Researcher: Two sequences frame this discussion. The target is a WGR domain-containing protein from Cyanophyceae, possibly one domain of a longer chain.
Target: MGRIAYQFKLWKSAEWRRGERVYWCEVKQDLFGSWVVLRHWRGVKSGKWGMKETVCESYADAETLFEVVAKRREKRNYVRVEG
The binder is an antibody Fv, a heavy chain (H:) and a light chain (L:), each numbered sequentially from its first residue.
Starting binder: VH: QVQLPESGPRLVKPSETLSLTCSVSGESIQKLSLAWTWIRQHPGKGLEWIGNIFGTGSTIYSPSLKTRLTISIDTSKNQFYLRLNSATAADTAVYYCARAIGFYSGGIPQAYVMDVWGQGTTVTVSS VL: DIVMTQSPLSLPVTPGEPASISCRSSQSLRLNEVNNSLDWYLQKPGQSPQLLIYLASNRASGVPDRFSGSGSGTYFTLKISRVEAEDVGVYYCMQSLHDLYTFGQGTKVEIK

Predicted complex (target, then binder):
Amino acid sequence: MGRIAYQFKLWKSAEWRRGERVYWCEVKQDLFGSWVVLRHWRGVKSGKWGMKETVCESYADAETLFEVVAKRREKRNYVRVEG
Amino acid sequence: QVQLPESGPRLVKPSETLSLTCSVSGESIQKLSLAWTWIRQHPGKGLEWIGNIFGTGSTIYSPSLKTRLTISIDTSKNQFYLRLNSATAADTAVYYCARAIGFYSGGIPQAYVMDVWGQGTTVTVSS
Amino acid sequence: DIVMTQSPLSLPVTPGEPASISCRSSQSLRLNEVNNSLDWYLQKPGQSPQLLIYLASNRASGVPDRFSGSGSGTYFTLKISRVEAEDVGVYYCMQSLHDLYTFGQGTKVEIK
Repeated sequence: MGRIAYQFKLWKSAEWRRGERVYWCEVKQDLFGSWVVLRHWRGVKSGKWGMKETVCESYADAETLFEVVAKRREKRNYVRVEG
Repeated sequence: QVQLPESGPRLVKPSETLSLTCSVSGESIQKLSLAWTWIRQHPGKGLEWIGNIFGTGSTIYSPSLKTRLTISIDTSKNQFYLRLNSATAADTAVYYCARAIGFYSGGIPQAYVMDVWGQGTTVTVSS
Repeated sequence: DIVMTQSPLSLPVTPGEPASISCRSSQSLRLNEVNNSLDWYLQKPGQSPQLLIYLASNRASGVPDRFSGSGSGTYFTLKISRVEAEDVGVYYCMQSLHDLYTFGQGTKVEIK
């Protein structure tokens, strides 16, 4: 039986808002221990939401994608409120 | 760090509604990757799962309580709630709230793990 | 519902000696080749439960290495290699397969 090292201290997330829209991006490990970038979003009034998981080859790749997402949120006039 | 204090009336009369609040700090309850959980423990007994609510507002309830149970969320206050209608003495218990971390495969949560628990609040249902 | 059965229900221990608690499920808890949706919680006297072991074999943060979990499918074991006085309390296994959680009855560990 194998074990997976979950490095919780490296997990991170951030939250952005634009009006009634909320967007999250998380760097974490999936069930297999692979580094993933989990993105999810919601319209608070509409209740519509979505989620996208991207499996990355490394923590460094996940962190790079996280920063790309962060810059894209800023370009789309989202304000970072947490993370 | 994440903290989950429970609050609400400690004494509830039979037939009335048992209502509790879990106030979440250090984490957004809107995160779709998490679940928020109520658990109870009757005097001298083991743990009983009550139900989950997700950031979406979706809920899953214990079948034994489903007909009387409502779990809800207030994202503006970062709180989630337990309402149990038609309380009886059998609902006397310590009530805990907890955060559940999801473990994913293919973008779908496969397991949830309760890694942070509140301190618990005792509710007595008595005349 | 998935029924979780623990054995023993009461486990008197002598400090310094090993202890073992088993948990059986009425259905397989296997998620993949490695992971099972089975967790262990410890409730120390007067405290709320705390996570000890998750996904059958992973120690939660801050849990001493004398605790280990093993098993797969329908049979799981929690072991304490050398019991300490602070390890007293009630141990629960729990399954979260398909988001309907059930706990075992609990195993009360106490000093002889």
Where does the binder sit?

Modeller: Every structure and every effect discussed here is computed, resting on how a structure prediction model rates the interface; nothing is measured. In the model, CDR-H1 lies over target strands carrying charged residues (E15, R17, E26, R42) among the rings of W24, H40 and W49. CDR-H3 reaches a greasier patch, where H:F103 packs against target Y6, F8, W11 and L31. The light chain covers target L31 and F32 and the N-terminal stretch around G2, R3 and I4.

Researcher: What happens to affinity for the target when H:G106→R/L:V34→R is introduced into the starting design?

Modeller: Affinity is predicted to hold steady, so the starting design remains the best design so far. H:G106, in CDR-H3, only grazes target E53, and the arginine does no more. L:V34, in CDR-L1, packs against target G2 and I4; its arginine merely brushes G2. Elsewhere, H:L32 gains contact with target W24 and H:I101 with F8, while H:K31 leaves H40. These small gains and losses may simply offset each other.

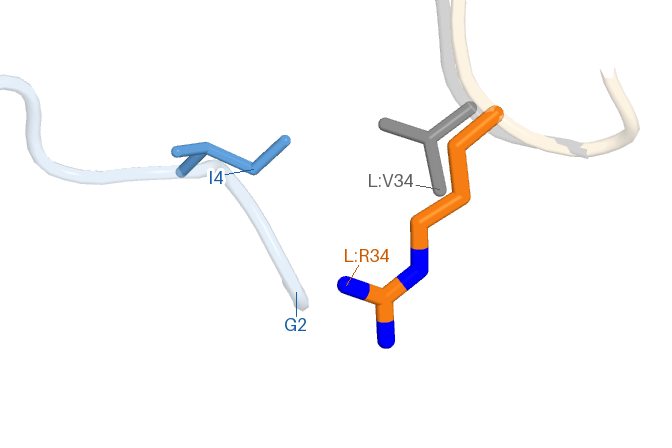
L:V34→R near target G2 and I4, with the old side chain in gray, the new one in orange and the target's residues in blue. The close-ups each come from a single predicted structure, whose polar contacts are dashed; the description keeps to bonds found in a majority of the models.

Researcher: Would H:L32→N/L:L31→Y strengthen how the binder grips the target?

Modeller: No, it is predicted to weaken the grip severely, and neither mutation is kept. In the best design so far, H:L32 in CDR-H1 packs against target H40 and W49, and L:L31 in CDR-L1 packs against the target's own L31. The variant has no reliably modelled placement, so its new contacts can't be read. Asparagine is more polar than leucine and probably suits the face of W49 less well, but the two mutations can't be separated.

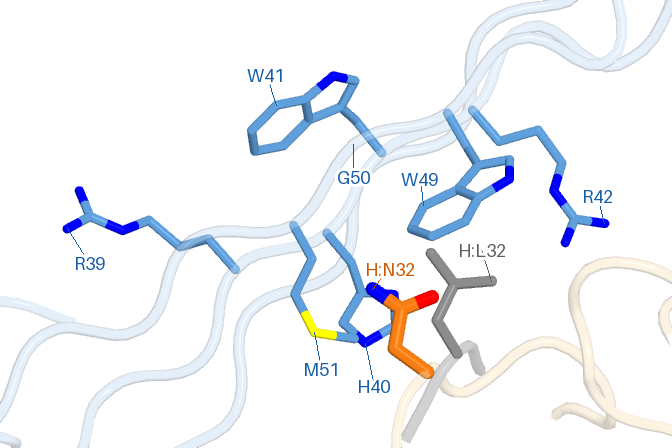
H:L32→N, with the variant laid onto the earlier design's pose, beside target residues including H40 and W49.

Researcher: How does the H:Y104→K/H:G107→L variant compare with the best design so far in its affinity for the target?

Modeller: It is predicted to fall far short, so the reference stays. Both positions are in CDR-H3 and both hold the target through backbone: H:Y104 hydrogen-bonds with the backbone of target L31, and H:G107's backbone bonds to target E53. Once again the model can't place the variant dependably. One likely factor is bulk, since leucine adds a side chain where glycine has none, close to the target. How much the lysine contributes is unknown.

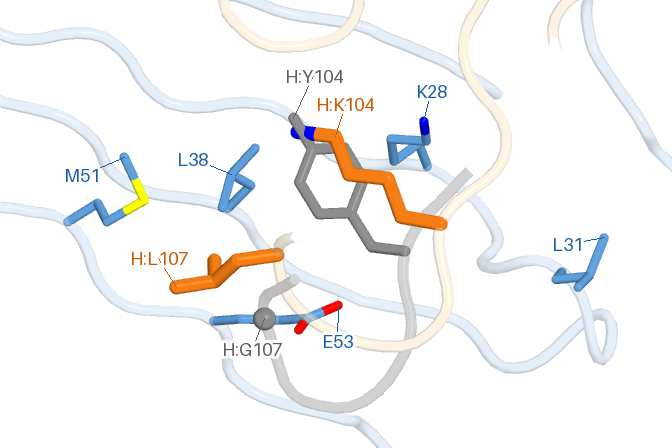
H:Y104→K and H:G107→L near target L31 and E53.

Researcher: Would H:Q30→E/H:T56→N/L:V34→R leave the binder binding the target any differently from the best design so far?

Modeller: Yes, much more strongly, by prediction, and all three mutations are carried forward. In CDR-H1, H:Q30 packs against target W24. As glutamate it forms salt bridges with target R17 and R42 and packs against W49, despite sitting near the like-charged E15. In CDR-H2, H:T56 packs against W49, whereas asparagine only skims G47 and W49. L:R34 gives up valine's contacts with G2 and I4 and finds no steady replacement. Nearby, H:S28 now packs against W24 and H:K31 forms a salt bridge with E26, while H:G55 loses its backbone bond to R42. The likeliest reason for the gain is the glutamate's charge opposite two arginines, though no variant tests it alone.

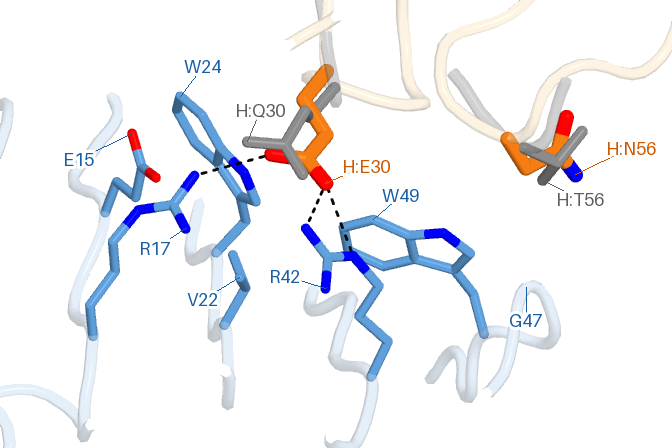
H:Q30→E and H:T56→N among target residues including E15, R17, W24, R42 and W49.

Researcher: Which direction does the affinity for the target move with H:I29→V/H:S105→G?

Modeller: Upward, by a plain margin in the predictions, and both mutations join the best design so far. H:I29, in CDR-H1, has no steady contact with the target, and neither does the valine. H:S105, in CDR-H3, packs against target L31; glycine gives that up and only skims F32. H:F103, close by in the same loop, gains packing on W11. That is a modest change, and the contacts don't really explain the improvement.

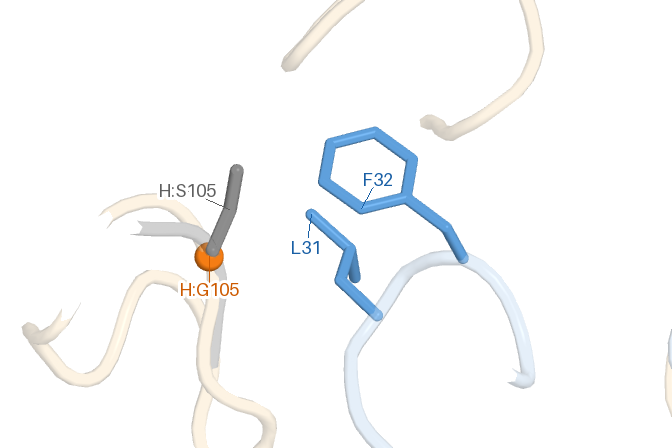
H:S105→G near target L31 and F32.

Researcher: What happens to affinity for the target when H:S28→V/H:I101→Y/L:S57→Y is introduced into the binder?

Modeller: Affinity is predicted to fall sharply, and the best design so far is unchanged. In CDR-H1, H:S28 packs against target W24; valine touches W24, E15 and R17 only lightly. In CDR-H3, H:I101 grazes F8, while tyrosine packs against W11 and K28. In CDR-L2, L:S57 makes a backbone hydrogen bond to R3, and tyrosine packs against R3 instead. So two of the new side chains make fuller contact, yet H:E30 leaves W49 and L:Y54 leaves Y6. The added bulk may disturb those neighbours, though the three mutations can't be told apart.

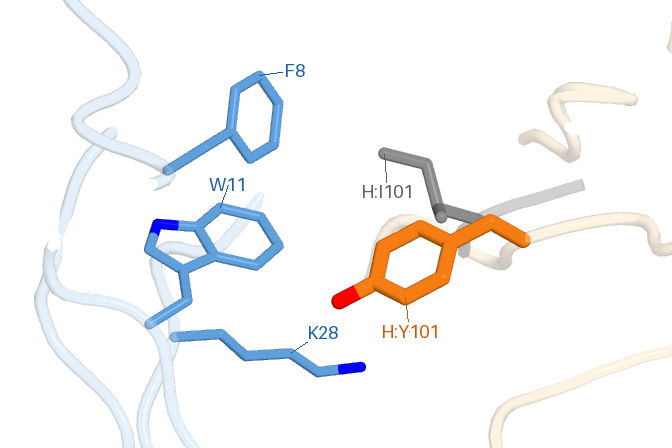
H:I101→Y near target F8, W11 and K28.

Researcher: Would H:S33→G/H:G102→P strengthen how the binder grips the target?

Modeller: No, the grip is expected to be far weaker, and neither mutation is kept. H:S33, in CDR-H1, hydrogen-bonds to target E26; glycine only brushes H40. H:G102, in CDR-H3, bonds through its backbone to K28, and proline keeps that bond. The whole pose shifts, however, and H:S28 loses W24, H:E30 loses W49, and L:N58 loses its bond to the backbone of I4. Glycine has no side chain to offer E26, which probably hurts, but proline's share is unresolved.

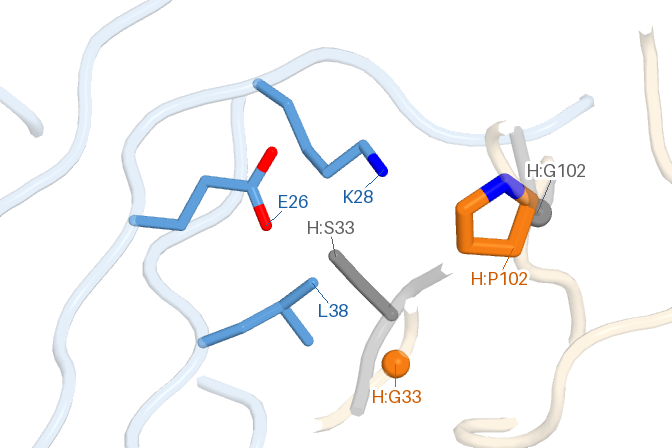
H:S33→G and H:G102→P near target E26, K28 and L38.

Researcher: How does the H:L32→S/L:N35→V variant compare with the best design so far?

Modeller: It is predicted to fall short, plainly though not drastically, so the reference stands. H:L32 packs against target H40 and W49, while serine keeps only H40. In CDR-L1, L:N35 packs against target L31, and so does valine. Further along the light chain, L:L55 loses its packing on L31 and L:N58 its bond to the backbone of I4. Serine is probably too small and too polar to cover W49 as leucine does, though the valine may matter as well.

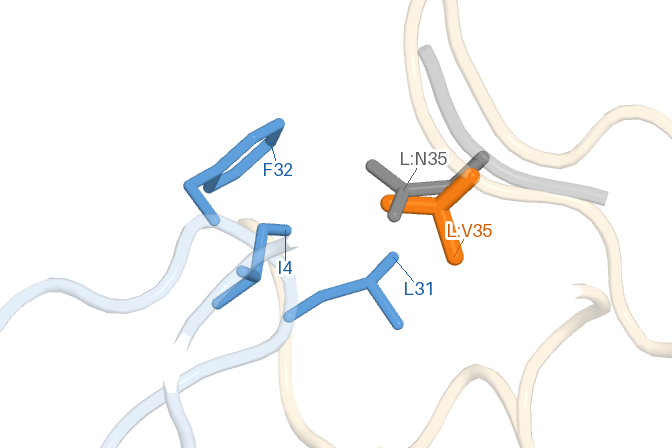
L:N35→V near target I4, L31 and F32.

Researcher: Would H:S28→R/L:Y54→K leave the binder binding the target any differently from the best design so far?

Modeller: Yes, far more weakly, by prediction, and nothing is carried forward. H:S28 packs against target W24. Arginine still does, but it also crowds R17, which has the same charge. L:Y54, a framework residue, packs against Y6 and F8; lysine keeps only F8. H:E30 loses its salt bridge with R42 and its packing on W49, settling against W24 and R42 instead. Repulsion between the new arginine and R17 is a plausible cause, but the lysine may share the blame.

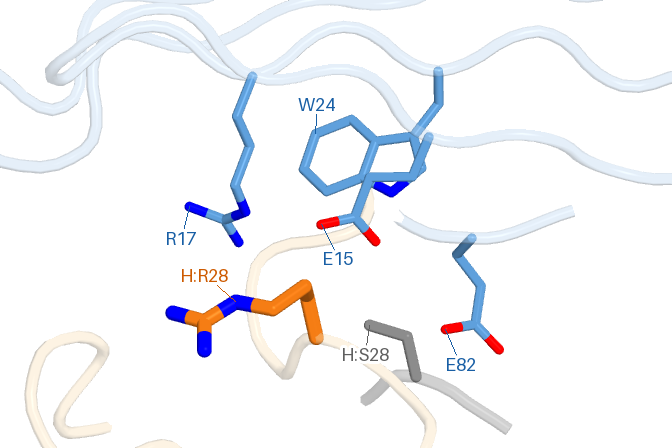
H:S28→R near target E15, R17, W24 and E82.

Researcher: Which direction does the affinity for the target move with H:S28→R/L:N35→D?

Modeller: Downward, and steeply, in the predictions; the best design so far stays as it is. This time the arginine at H:28 forms a salt bridge with target E15, but it gives up serine's packing on W24 and again lies near R17. L:D35 still packs against target L31, as asparagine does. H:E30 moves from W49 to W24, L:N32 loses F32, and L:L55 loses L31. The attraction to E15 may be undercut by repulsion from R17, with the aspartate's effect not separable.

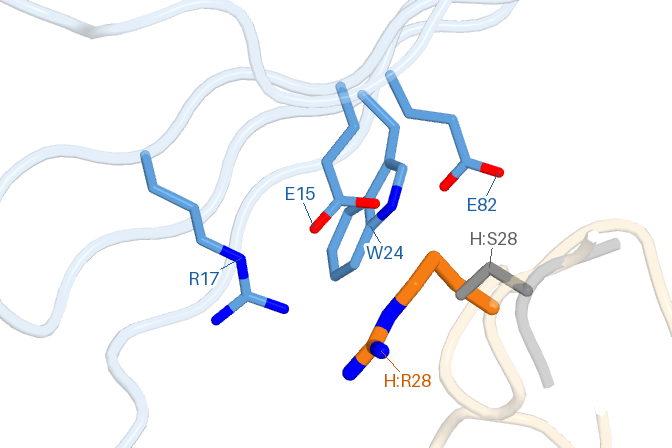
H:S28→R near target E15, R17, W24 and E82.

Researcher: What happens to affinity for the target when H:M114→I/L:R30→Q is introduced into the binder?

Modeller: Affinity is predicted to rise by a plain margin, and both mutations are carried forward. H:M114 sits in CDR-H3 and L:R30 in CDR-L1, and neither has a steady contact with the target, before or after. Isoleucine is a greasy residue like methionine, while glutamine removes a positive charge. Nothing at the interface accounts for the gain, and the two can't be ranked against each other.

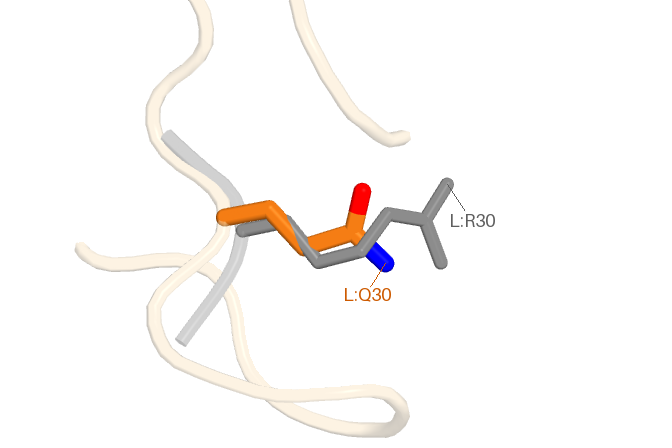
L:R30→Q, with no target residue close enough to be drawn.

Researcher: Would H:F103→W/L:R59→Y strengthen how the binder grips the target?

Modeller: No, it is predicted to weaken the grip, by a plain rather than a large margin, so neither is kept. H:F103 packs against target Y6, F8, W11 and L31, and tryptophan touches the same residues. L:R59, in CDR-L2, sits near the like-charged R3; tyrosine hydrogen-bonds to R3 and packs against it, which looks favorable locally. Yet H:I101 loses W11 and L:N58 loses its bond to the backbone of I4. Tryptophan's extra size may unsettle the surroundings, but that is only an inference.

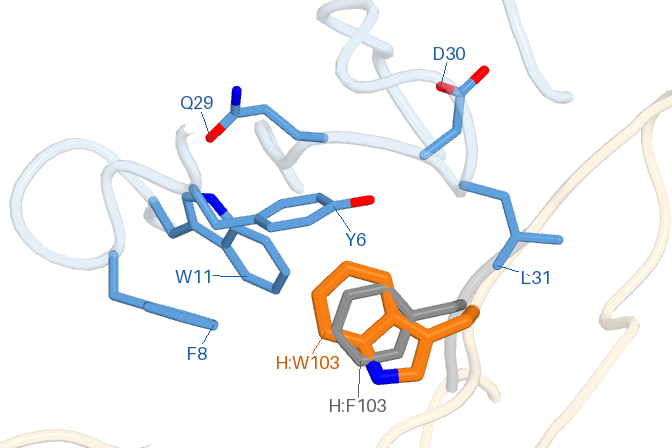
H:F103→W near target residues including Y6, F8, W11 and L31.

Researcher: How does the H:S33→Y/H:F103→D variant compare with the best design so far?

Modeller: It is predicted to fall far short, and the reference is retained. H:S33 starts out hydrogen-bonded to target E26, and H:F103 starts out packed among Y6, F8, W11 and L31. The model offers no trustworthy placement for the variant, so the fate of those contacts is unclear. A charged aspartate is probably a poor replacement for a phenylalanine in such greasy, aromatic surroundings; the tyrosine's part can't be judged.

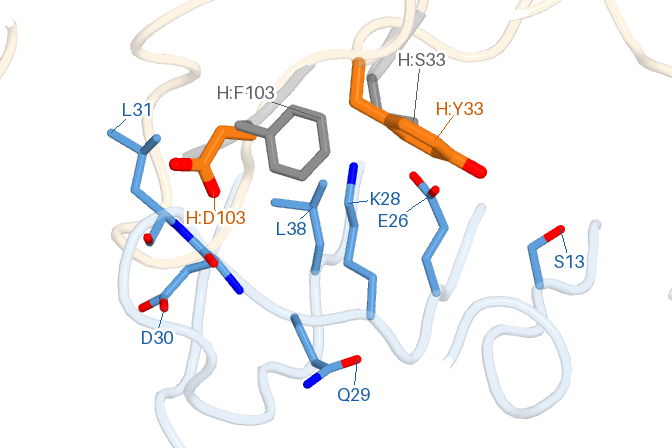
H:S33→Y and H:F103→D, with the variant laid onto the earlier design's pose, near target residues including E26 and L31.

Researcher: Would H:S28→Y/H:E30→Y leave the binder binding the target any differently from the best design so far?

Modeller: Yes, far more weakly, by prediction, so both are dropped. At H:28, serine's packing on target W24 gives way to tyrosine packing on E82. At H:30, glutamate's salt bridges with R17 and R42 and its contact with W49 are replaced by tyrosine packing on R42 alone. H:K31 also loses its salt bridge with E26, and H:F103 loses W11. Tyrosine has no negative charge to pair with the two arginines, which probably accounts for part of the drop.

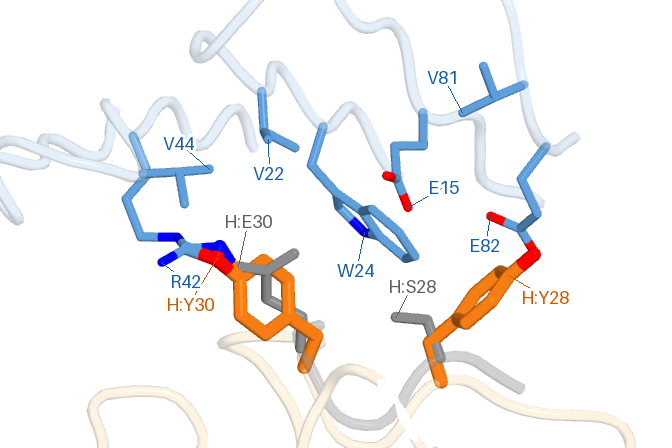
H:S28→Y and H:E30→Y near target residues including W24, R42 and E82.

Researcher: Which direction does the affinity for the target move with H:G102→Q/H:Y104→Q?

Modeller: Downward again, by a large predicted margin, with the best design so far unchanged. H:Q102 keeps glycine's backbone bond to target K28, and H:Q104 keeps tyrosine's backbone pairing with L31 but loses its packing on L38. Elsewhere, H:K31 loses its salt bridge with E26, H:G107 its backbone bond to E53, and L:N58 its bond to the backbone of I4. Glutamine lacks the aromatic ring that tyrosine sets against L38, a likely cost, though H:G102→Q may contribute too.

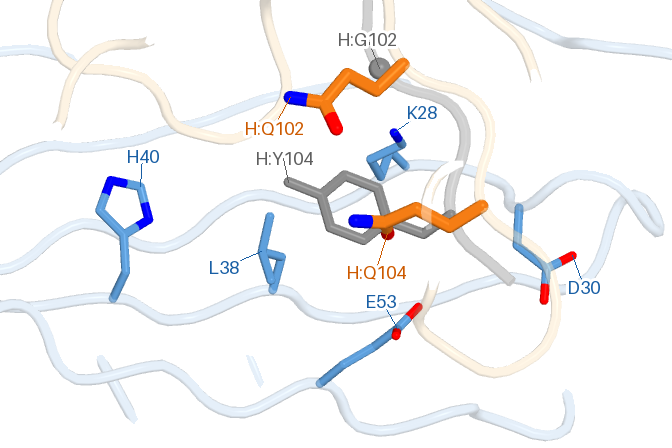
H:G102→Q and H:Y104→Q near target K28, D30, L38, H40 and E53.

Researcher: What happens to affinity for the target when H:S28→G/L:S57→G is introduced into the binder?

Modeller: Affinity is predicted to fall sharply, and neither glycine is kept. H:S28 packs against target W24, whereas glycine has no steady contact. L:S57 lightly touches M1, G2 and R3; glycine touches only R3. H:E30 also shifts from W49 to W24. Without a side chain, glycine at H:28 probably can't cover W24, though the change at L:57 is not ruled out.

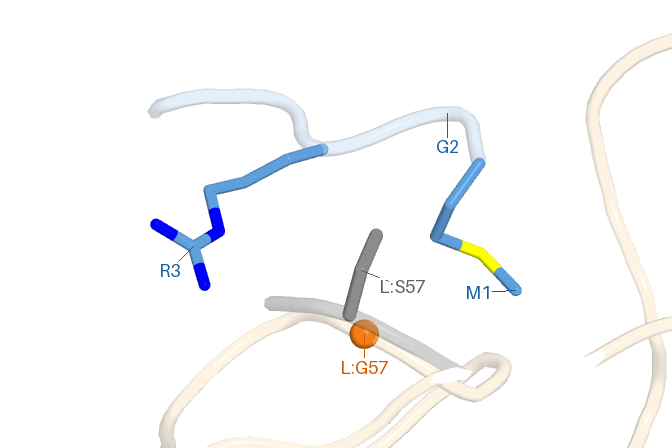
L:S57→G near target M1, G2 and R3.

Researcher: Would H:S28→E/H:F103→I strengthen how the binder grips the target?

Modeller: No, it is predicted to weaken the grip greatly, and the best design so far stands. The contacts at stake are H:S28 on target W24 and H:F103 on Y6, F8, W11 and L31. The variant can't be placed with any confidence, so what replaces them is unknown. Isoleucine is greasy but has no aromatic ring, which may be what this patch misses; the glutamate could be equally responsible.

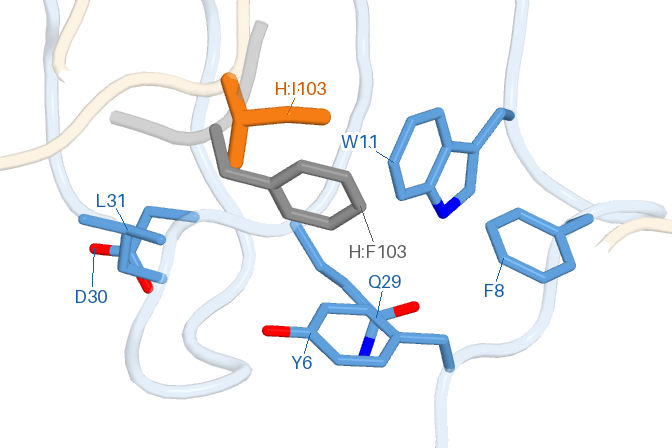
H:F103→I near target residues including Y6, F8, W11 and L31.

Researcher: Which design is the overall best, then?

Modeller: The one carrying H:I29→V, H:Q30→E, H:T56→N, H:S105→G, H:M114→I, L:R30→Q and L:V34→R. It is predicted to bind far more strongly than the starting design.
Final binder: VH: QVQLPESGPRLVKPSETLSLTCSVSGESVEKLSLAWTWIRQHPGKGLEWIGNIFGNGSTIYSPSLKTRLTISIDTSKNQFYLRLNSATAADTAVYYCARAIGFYGGGIPQAYVIDVWGQGTTVTVSS VL: DIVMTQSPLSLPVTPGEPASISCRSSQSLQLNERNNSLDWYLQKPGQSPQLLIYLASNRASGVPDRFSGSGSGTYFTLKISRVEAEDVGVYYCMQSLHDLYTFGQGTKVEIK

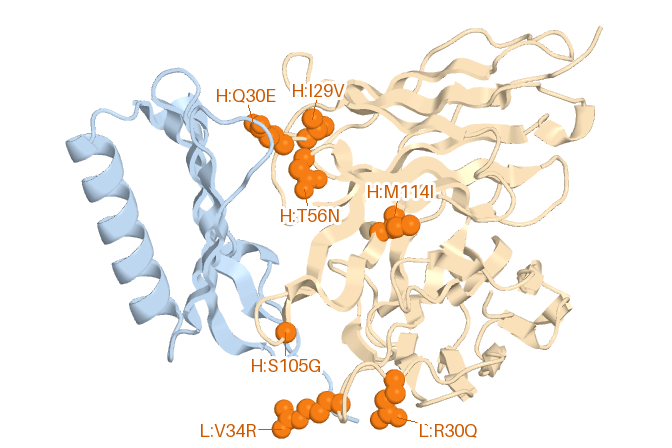
The whole final complex, with the target in pale blue, the binder in pale orange and the side chains that differ from the start as orange spheres.

Researcher: What does this target want from a binder?

Modeller: The predictions favor charge pairing and a snug fit in CDR-H1. Position H:30 wants a negative side chain facing target R17 and R42, and H:K31 supplies the positive partner for E26. H:33 appears to want a small polar residue that can reach E26, since both glycine and tyrosine appear in much weaker variants. H:32 wants a greasy side chain against H40 and W49; asparagine and serine both coincide with losses. At H:28, serine against W24 is best left alone: valine, arginine, tyrosine, glycine and glutamate all come with large predicted drops, though always alongside another mutation.

In CDR-H3, H:103 favors phenylalanine for the patch formed by Y6, F8, W11 and L31. Tryptophan comes with a plain loss, aspartate and isoleucine with large ones. H:104 favors tyrosine, and the glycines at H:102 and H:107 are safer unchanged. On the light chain, L:Y54 suits Y6 and F8, and L:N35 suits L31, where it also bonds to the backbone in the final model.

What to avoid is extra positive charge near R17, polar or charged replacements in the greasy contacts, and bulk where a small residue already fits. New contacts alone are a weak guide, because several variants gain them and are still predicted to bind worse. Most of these mutations were tested in company, so each lesson is a lead to test singly, not a settled rule.